# Reworking a minibinder for an SRPBCC family protein

The target is an SRPBCC family protein from the FCB group of bacteria. Its binding site is a largely hydrophobic helical stretch, rich in phenylalanine and methionine, bordered by residues from loops and a strand.

Target sequence: MELSVSVEINKPREEVWKAIVDFENCSNYIESITDLQVLEKPADTLIGFKWKETRVLFGKEATETMWITDYVENEYYQTRAESHGSIYKSWLSIEQVGDKSQLTMSFEGQAQSFFAKVFSVLMGSMMKGSMKKALLKDLNDIKGYLESK

Starting binder, 69 residues long: MTVKDKLRIAVKALAKRYGEKEEGRFDPEKFIEAKRVVESVLDELARESDDPEVKEHVAFMKRVLRELQ

In silico complex, binder last:
Amino acid sequence: MELSVSVEINKPREEVWKAIVDFENCSNYIESITDLQVLEKPADTLIGFKWKETRVLFGKEATETMWITDYVENEYYQTRAESHGSIYKSWLSIEQVGDKSQLTMSFEGQAQSFFAKVFSVLMGSMMKGSMKKALLKDLNDIKGYLESK
Amino acid sequence: MTVKDKLRIAVKALAKRYGEKEEGRFDPEKFIEAKRVVESVLDELARESDDPEVKEHVAFMKRVLRELQ
Repeated sequence: MELSVSVEINKPREEVWKAIVDFENCSNYIESITDLQVLEKPADTLIGFKWKETRVLFGKEATETMWITDYVENEYYQTRAESHGSIYKSWLSIEQVGDKSQLTMSFEGQAQSFFAKVFSVLMGSMMKGSMKKALLKDLNDIKGYLESK
Repeated sequence: MTVKDKLRIAVKALAKRYGEKEEGRFDPEKFIEAKRVVESVLDELARESDDPEVKEHVAFMKRVLRELQ
């Protein structure tokens, strides 16, 4: 399964980067995140930064453990999560476009179990639009936060 | 045929009915019936298992079905 959504933010990419790596602050302006708990914070790198994130999904709170696996400062970070027999990868990527930034969230999931494979069929054919809307809401929350500063 | 095999078949049939929207052949009654079949098989899977994780997965999939169109 692959998904990608983007928003344009009227801020330089360095300011966008500072906001998206400030993980403990994200729950203050991303409405769908109801709780965020830092589990590991390496001293000299984002790689291995690990947190537990709670969101409302399909009317119920869901908690996922996530960690950074790769990044390039001011450009992107890659997040990995494992849940219910699936490995999920996501990217938050920043591209400078003139005086503005384009922030893109990309999602890629690999089904590892029976239930994950069944869910993958449901998501890949039927729920993609709803998931894109939810991801776009998150990006618009980030945009609103940055542009209100 | 196992309950898991029934679920694979039921979900594939539901995906086919949903895909008929793009083909201009969508029939809402057949789509609703396909959803009912998936739900029925999910309920059977939960009844067969004492494993709390199976029951949790079934509950999650039923929530996904409710959001589907």

The binder meets the site mainly through its first and third helices. All structures and binding effects here are computed predictions, and experiments might tell a different story. Each round alters the working design, the best one so far, and is judged against it.

## Round 1: A15Q+L68I

Binder Ala15, in helix 1, only grazes target Val121, Ser125 and Met126. Leu68, in the binder's tail, rests on target Met126 and Met127. What is the expected outcome of A15Q+L68I?

Probably improved binding, and this becomes the working design. Gln15 settles against target Ser125, and Ile68 keeps both methionines while adding target Leu122, although binder Val11 loses touch with target Val118. Fuller packing at either changed position could explain the gain.

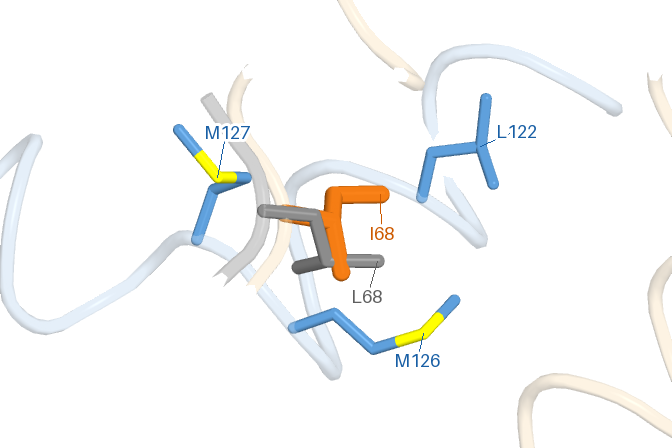
L68I beside target Leu122, Met126 and Met127, with the old side chain gray, the new one orange and the target's residues blue. The close-ups each come from a single predicted structure, whose polar contacts are dashed; the description keeps to bonds found in a majority of the models.

## Round 2: R8V+F60Q+I68W

Binder Arg8 lies against target Phe114, Phe60 against target Phe58 and Phe119, and Ile68 against target Leu122, Met126 and Met127. Is R8V+F60Q+I68W an upgrade or a downgrade?

A steep predicted downgrade, with no reliable bound arrangement. Glutamine may be a poor substitute for a ring among rings, and tryptophan may crowd the tail.

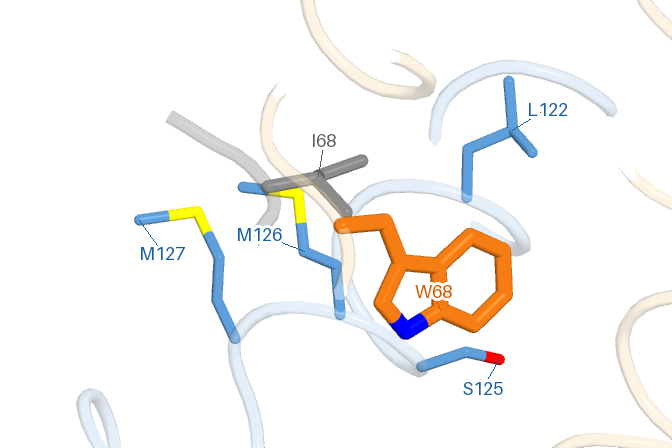
I68W with target Leu122, Ser125, Met126 and Met127.

## Round 3: Y18D+F60I+R63E

Binder Tyr18 touches target Met126 and hydrogen-bonds to its backbone. In helix 3, Phe60 meets target Phe58 and Phe119, while Arg63 meets target Phe58 and the similarly charged Lys60. Does Y18D+F60I+R63E make a better binder?

No, a much worse one is predicted, and its placement is uncertain. Glutamate could in principle attract target Lys60, but losing two aromatic side chains probably outweighs any such benefit.

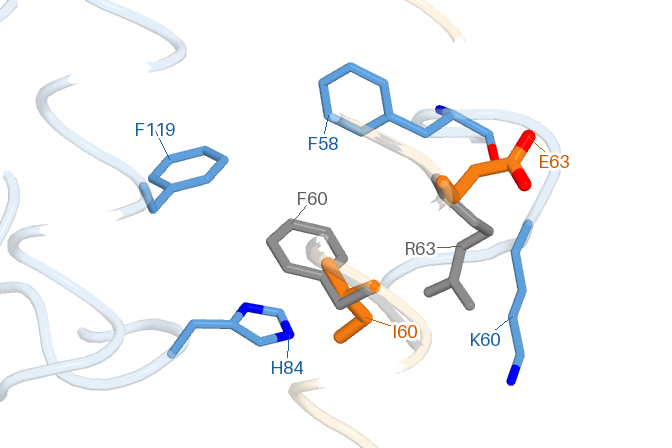
F60I and R63E, overlaid on the earlier design's pose, near target Phe58, Lys60, His84 and Phe119.

## Round 4: K4R+M61L+E67A

Binder Lys4, early in helix 1, contacts target Phe114. In helix 3, Met61 touches target Val118, and Glu67 touches target Phe58 and Met127. What does K4R+M61L+E67A do to binding?

It greatly enhances predicted binding, and all three changes are kept. Arg4 stays on target Phe114, Leu61 reaches target Phe119 as well as Val118, and Ala67 retains only target Phe58. Leucine may fit this greasy surface more snugly, while alanine removes a charge from its edge, but their contributions cannot be separated.

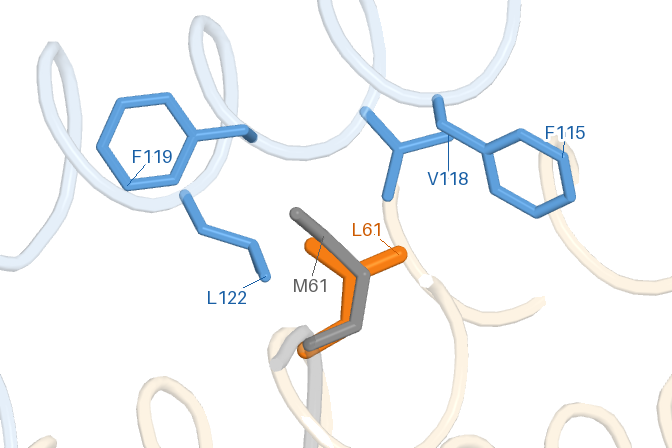
M61L among target Phe115, Val118, Phe119 and Leu122.

## Round 5: R4E+L14N+L61M

Binder Arg4 sits on target Phe114, Leu14 on target Met126, and Leu61 on target Val118 and Phe119. Would R4E+L14N+L61M tighten or loosen the grip?

Loosen it sharply, by prediction, leaving no convincing complex. Earlier working designs dock with Met61, so that reversal is unlikely to be the whole cause. The charge flip at position 4 or the polar Asn14 probably contributes.

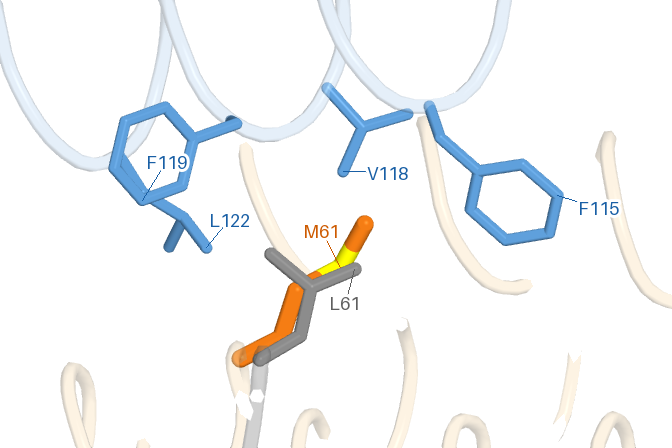
L61M with target Phe115, Val118, Phe119 and Leu122.

## Round 6: Q15E+V54L+I68Y

In the working design, binder Gln15 touches target Val121 and Ser125, hydrogen-bonding to the serine. Val54 meets target Phe115, and Ile68 covers target Leu122, Met126 and Met127. What should we expect from Q15E+V54L+I68Y?

Probably much weaker binding, and no dependable pose emerges. A charge at position 15 may be costly to cover up, and the larger leucine and tyrosine may not fit.

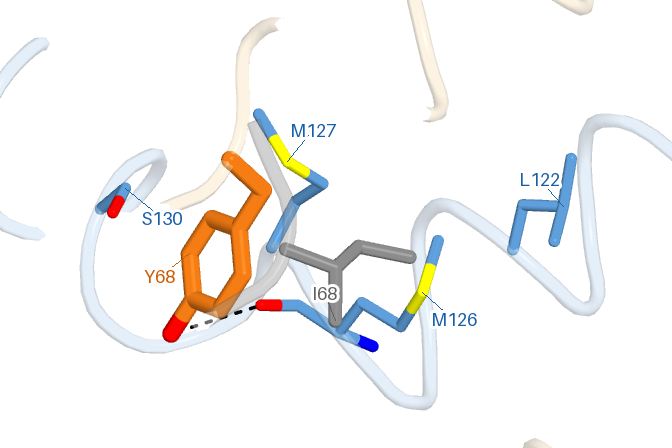
I68Y beside target Leu122, Met126, Met127 and Ser130.

## Round 7: Q15A+Y18I+K30I

Binder Gln15 and Tyr18 hydrogen-bond to target Ser125 and the Met126 backbone, respectively. Binder Lys30, in helix 2, makes no lasting target contact. Is Q15A+Y18I+K30I a step up or down?

A long step down in predicted binding. Ala15 merely brushes target Val121 and Ser125, Ile18 still touches target Met126, and Ile30 stays unengaged. Binder Phe60 gains target His84, but both hydrogen bonds vanish, which is the likeliest cost.

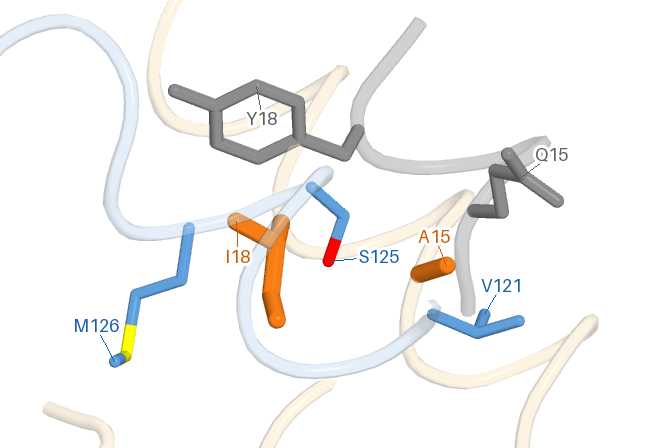
Q15A and Y18I facing target Val121, Ser125 and Met126.

## Round 8: R4Y+Q15D+L61S

Binder Arg4 leans on target Phe114, Gln15 on target Val121 and Ser125, and Leu61 on target Val118 and Phe119. Does R4Y+Q15D+L61S improve the binder?

No, it is predicted to be far worse, without a settled binding mode. Small, polar serine would plausibly leave a gap in the hydrophobic contact, and aspartate has less reach than glutamine.

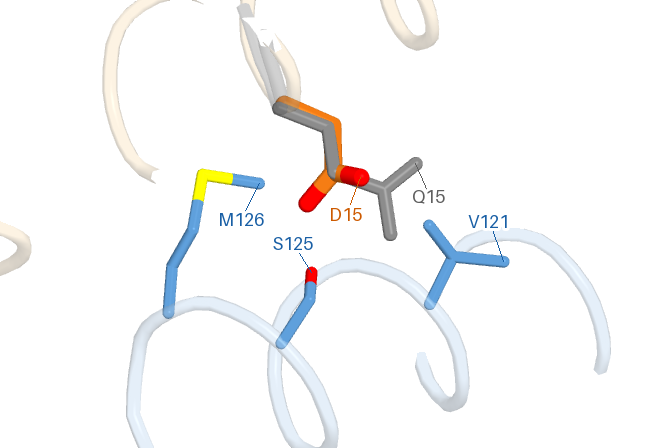
Q15D, overlaid on the earlier design's pose, near target Val121, Ser125 and Met126.

## Round 9: R63T+V64L

Binder Arg63 lies against target Lys60 despite their shared positive charge. Its neighbor Val64 nestles among target Phe58, Phe119 and Leu122. What is the consequence of R63T+V64L?

Greatly reduced predicted binding. Leu64 keeps valine's partners and adds target Met127, but Thr63 hardly reaches target Lys60, and binder Phe60 loses target Phe58. The extra contact may come at the price of disturbed aromatic packing nearby.

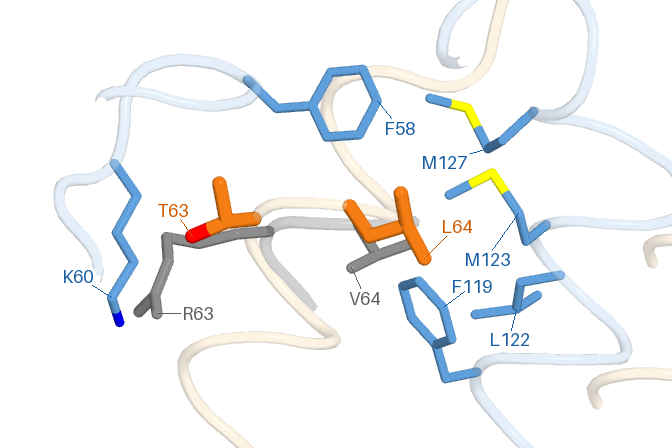
V64L and R63T with target Phe58, Lys60, Phe119, Leu122 and Met127.

## Round 10: R8Q+V64R

Binder Arg8 contacts target Phe114, while Val64 faces target Phe58, Phe119 and Leu122. Would R8Q+V64R strengthen or weaken the hold?

Weaken it severely, the prediction suggests, with no trustworthy docking. The main suspect is Arg64, which brings a long, charged side chain to a hydrophobic spot, though Gln8 may share the blame.

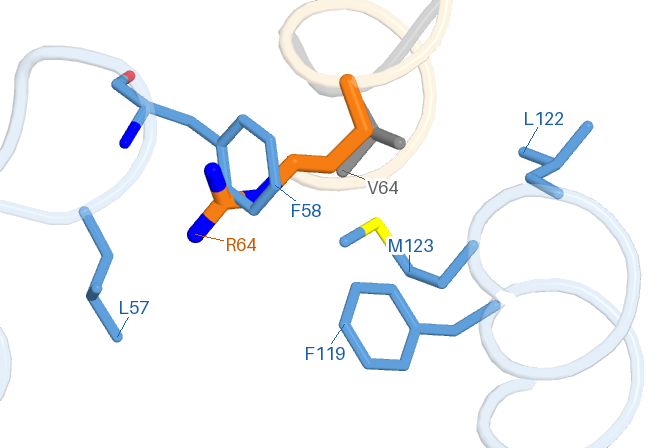
V64R, overlaid on the earlier design's pose, among target Leu57, Phe58, Phe119, Leu122 and Met123.

## Round 11: R4L+R8Q+L14A

Binder Arg4 and Arg8 both touch target Phe114, and Leu14, farther along helix 1, touches target Met126. How is R4L+R8Q+L14A expected to fare?

It probably binds far less well, and no clear pose is found. Arginine can lay both its long chain and its positive charge against an aromatic ring, so replacing the pair may matter. Alanine also offers much less surface than leucine.

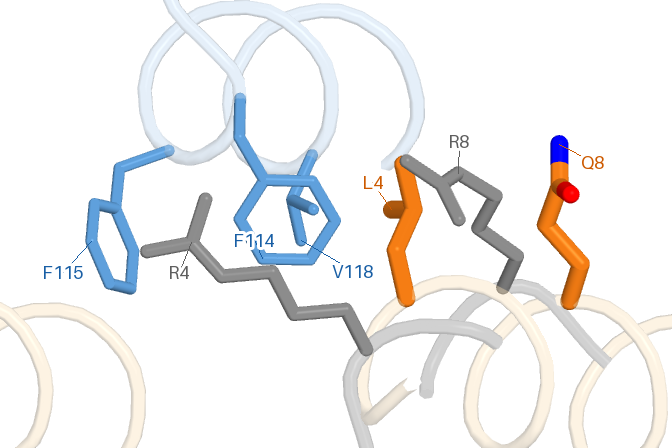
R4L and R8Q, overlaid on the earlier design's pose, near target Phe114, Phe115 and Val118.

## Round 12: R8K+G19A+H57N

Binder Arg8 rests on target Phe114 and His57 on target Phe115, while Gly19, in helix 1, has no consistent target partner. Is R8K+G19A+H57N an upgrade or a downgrade?

A predicted upgrade, so all three changes join the working design. Lys8 and Asn57 keep the same partners, Ala19 remains outside the interface, and binder Phe60 gains target His84. That contact also appears in round 7, so it is no guarantee of improvement. Alanine may steady the helix better than glycine, but the contacts leave the cause open.

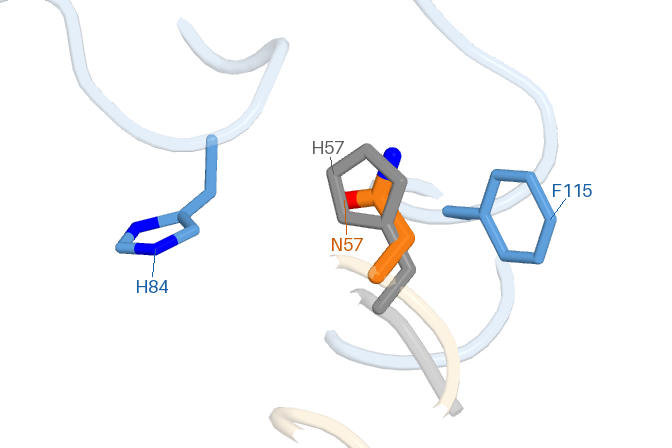
H57N beside target His84 and Phe115.

## Round 13: L7G+N57M+V64Y

Binder Leu7 contacts target Phe114 and Val118, Asn57 meets target Phe115, and Val64 meets target Phe58, Phe119 and Leu122. Does L7G+N57M+V64Y yield a better binder?

No, predicted binding is much poorer, and the complex is ill-defined. Glycine removes a hydrophobic side chain and may loosen helix 1, while tyrosine is probably too bulky for position 64.

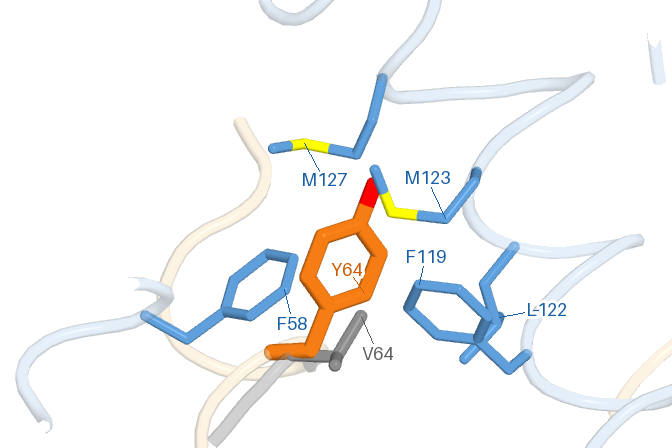
V64Y, overlaid on the earlier design's pose, with target Phe58, Phe119, Leu122, Met123 and Met127.

## Round 14: V64I+A67V

Binder Val64 touches target Phe58, Phe119 and Leu122, and Ala67, one turn along, shares target Phe58. What does V64I+A67V mean for binding?

A large predicted loss, despite the modest added bulk. Val67 adds target Met127, but binder Ile64 and Phe60 both lose target Phe58, and binder Tyr18 loses its hydrogen bond to the target backbone. The larger side chains seem to nudge the binder out of its seat.

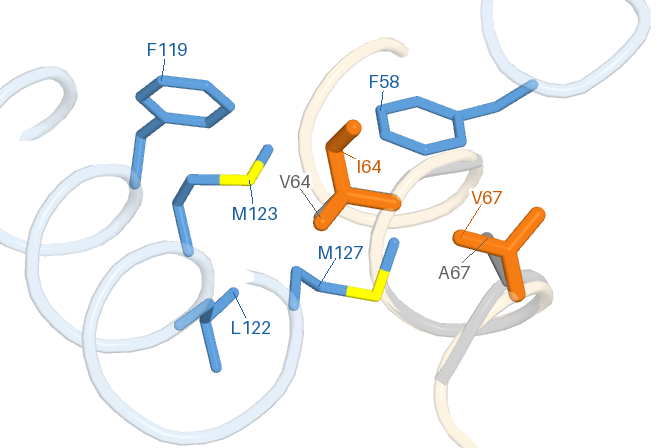
V64I and A67V with target Phe58, Phe119, Leu122, Met123 and Met127.

## Round 15: Q15Y+V54Q+R63Q

Binder Gln15 touches target Val121 and hydrogen-bonds to target Ser125. Val54 rests on target Phe115, and Arg63 on target Lys60. Would Q15Y+V54Q+R63Q tighten or loosen the grip?

Loosen it greatly, according to the prediction. Tyr15 lies on target Ser125 and Met126 without the hydrogen bond, while Gln54 and Gln63 keep their predecessors' partners. Binder Ala67 gains target Met127, but Phe60 again loses target Phe58. These losses may outweigh any relief from charge repulsion.

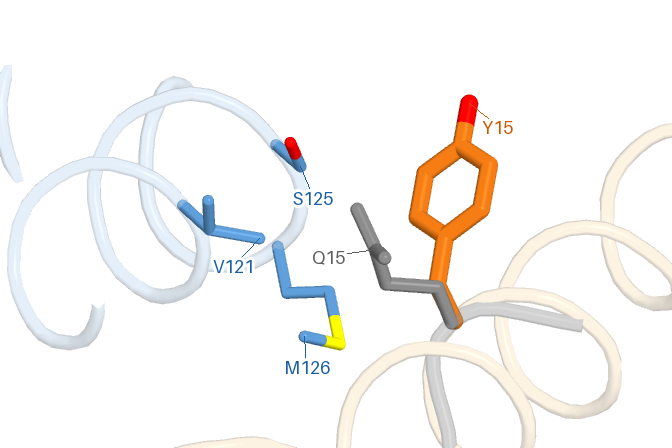
Q15Y facing target Val121, Ser125 and Met126.

## Round 16: L14Y+V54W+I68W

Binder Leu14 touches target Met126, Val54 touches target Phe115, and Ile68 spans target Leu122, Met126 and Met127. What is the likely result of L14Y+V54W+I68W?

Probably a severe drop in binding, with no credible bound structure. Three large aromatic side chains may simply overfill spaces suited to smaller, branched ones.

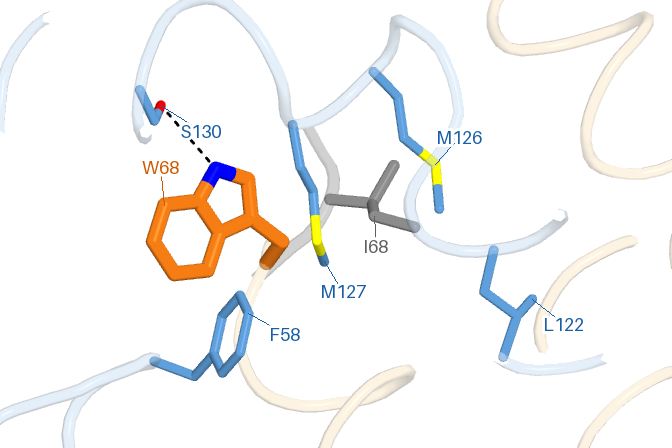
I68W near target Phe58, Leu122, Met126, Met127 and Ser130.

## The result: K4R+R8K+A15Q+G19A+H57N+M61L+E67A+L68I

The best design comes from round 12 and also carries the changes from rounds 1 and 4. It is predicted to bind far better than the start, with a confidently modelled interface.

Final sequence: MTVRDKLKIAVKALQKRYAEKEEGRFDPEKFIEAKRVVESVLDELARESDDPEVKENVAFLKRVLRAIQ

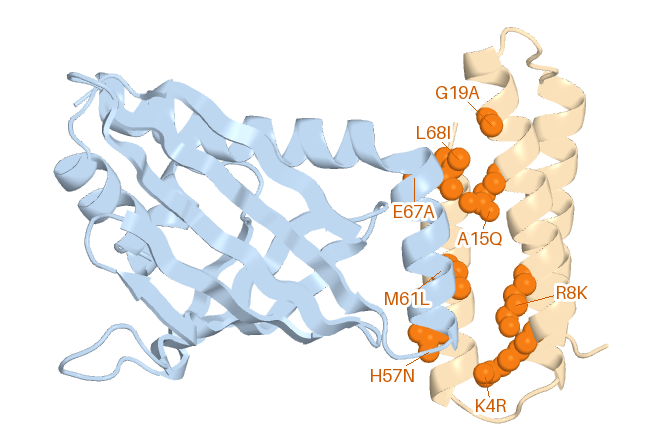
The final complex, with the target pale blue, the binder pale orange and side chains that differ from the start as orange spheres.

## What this target wants from a binder

Every round combines changes, so preferences at single positions are inferences. In binder helix 3 and the tail, the predictions favor closely fitted hydrophobic side chains. Aromatic Phe60 meets target Phe58, His84 and Phe119, Leu61 covers target Phe115, Val118 and Phe119, and Ile68 covers target Leu122, Met126 and Met127. Compact Val64 and Ala67 suit the space beside target Phe58, while binder Val54 and Asn57 meet target Phe115.

In helix 1, they favor long, positive side chains at positions 4 and 8 around target Phe114, and leucines at 7 and 14. Binder Gln15 and Tyr18 supply hydrogen bonds to target Ser125 and the Met126 backbone.

The predictions argue against extra bulk at binder position 64, large aromatics at 68, polar replacements at 60 or 61, and trimming the leucines at 7 and 14. Variants that replace binder Arg63 also fare badly, despite its nearness to target Lys60. They favor preserving both hydrogen bonds and the contact between binder Phe60 and target Phe58 over adding contacts elsewhere.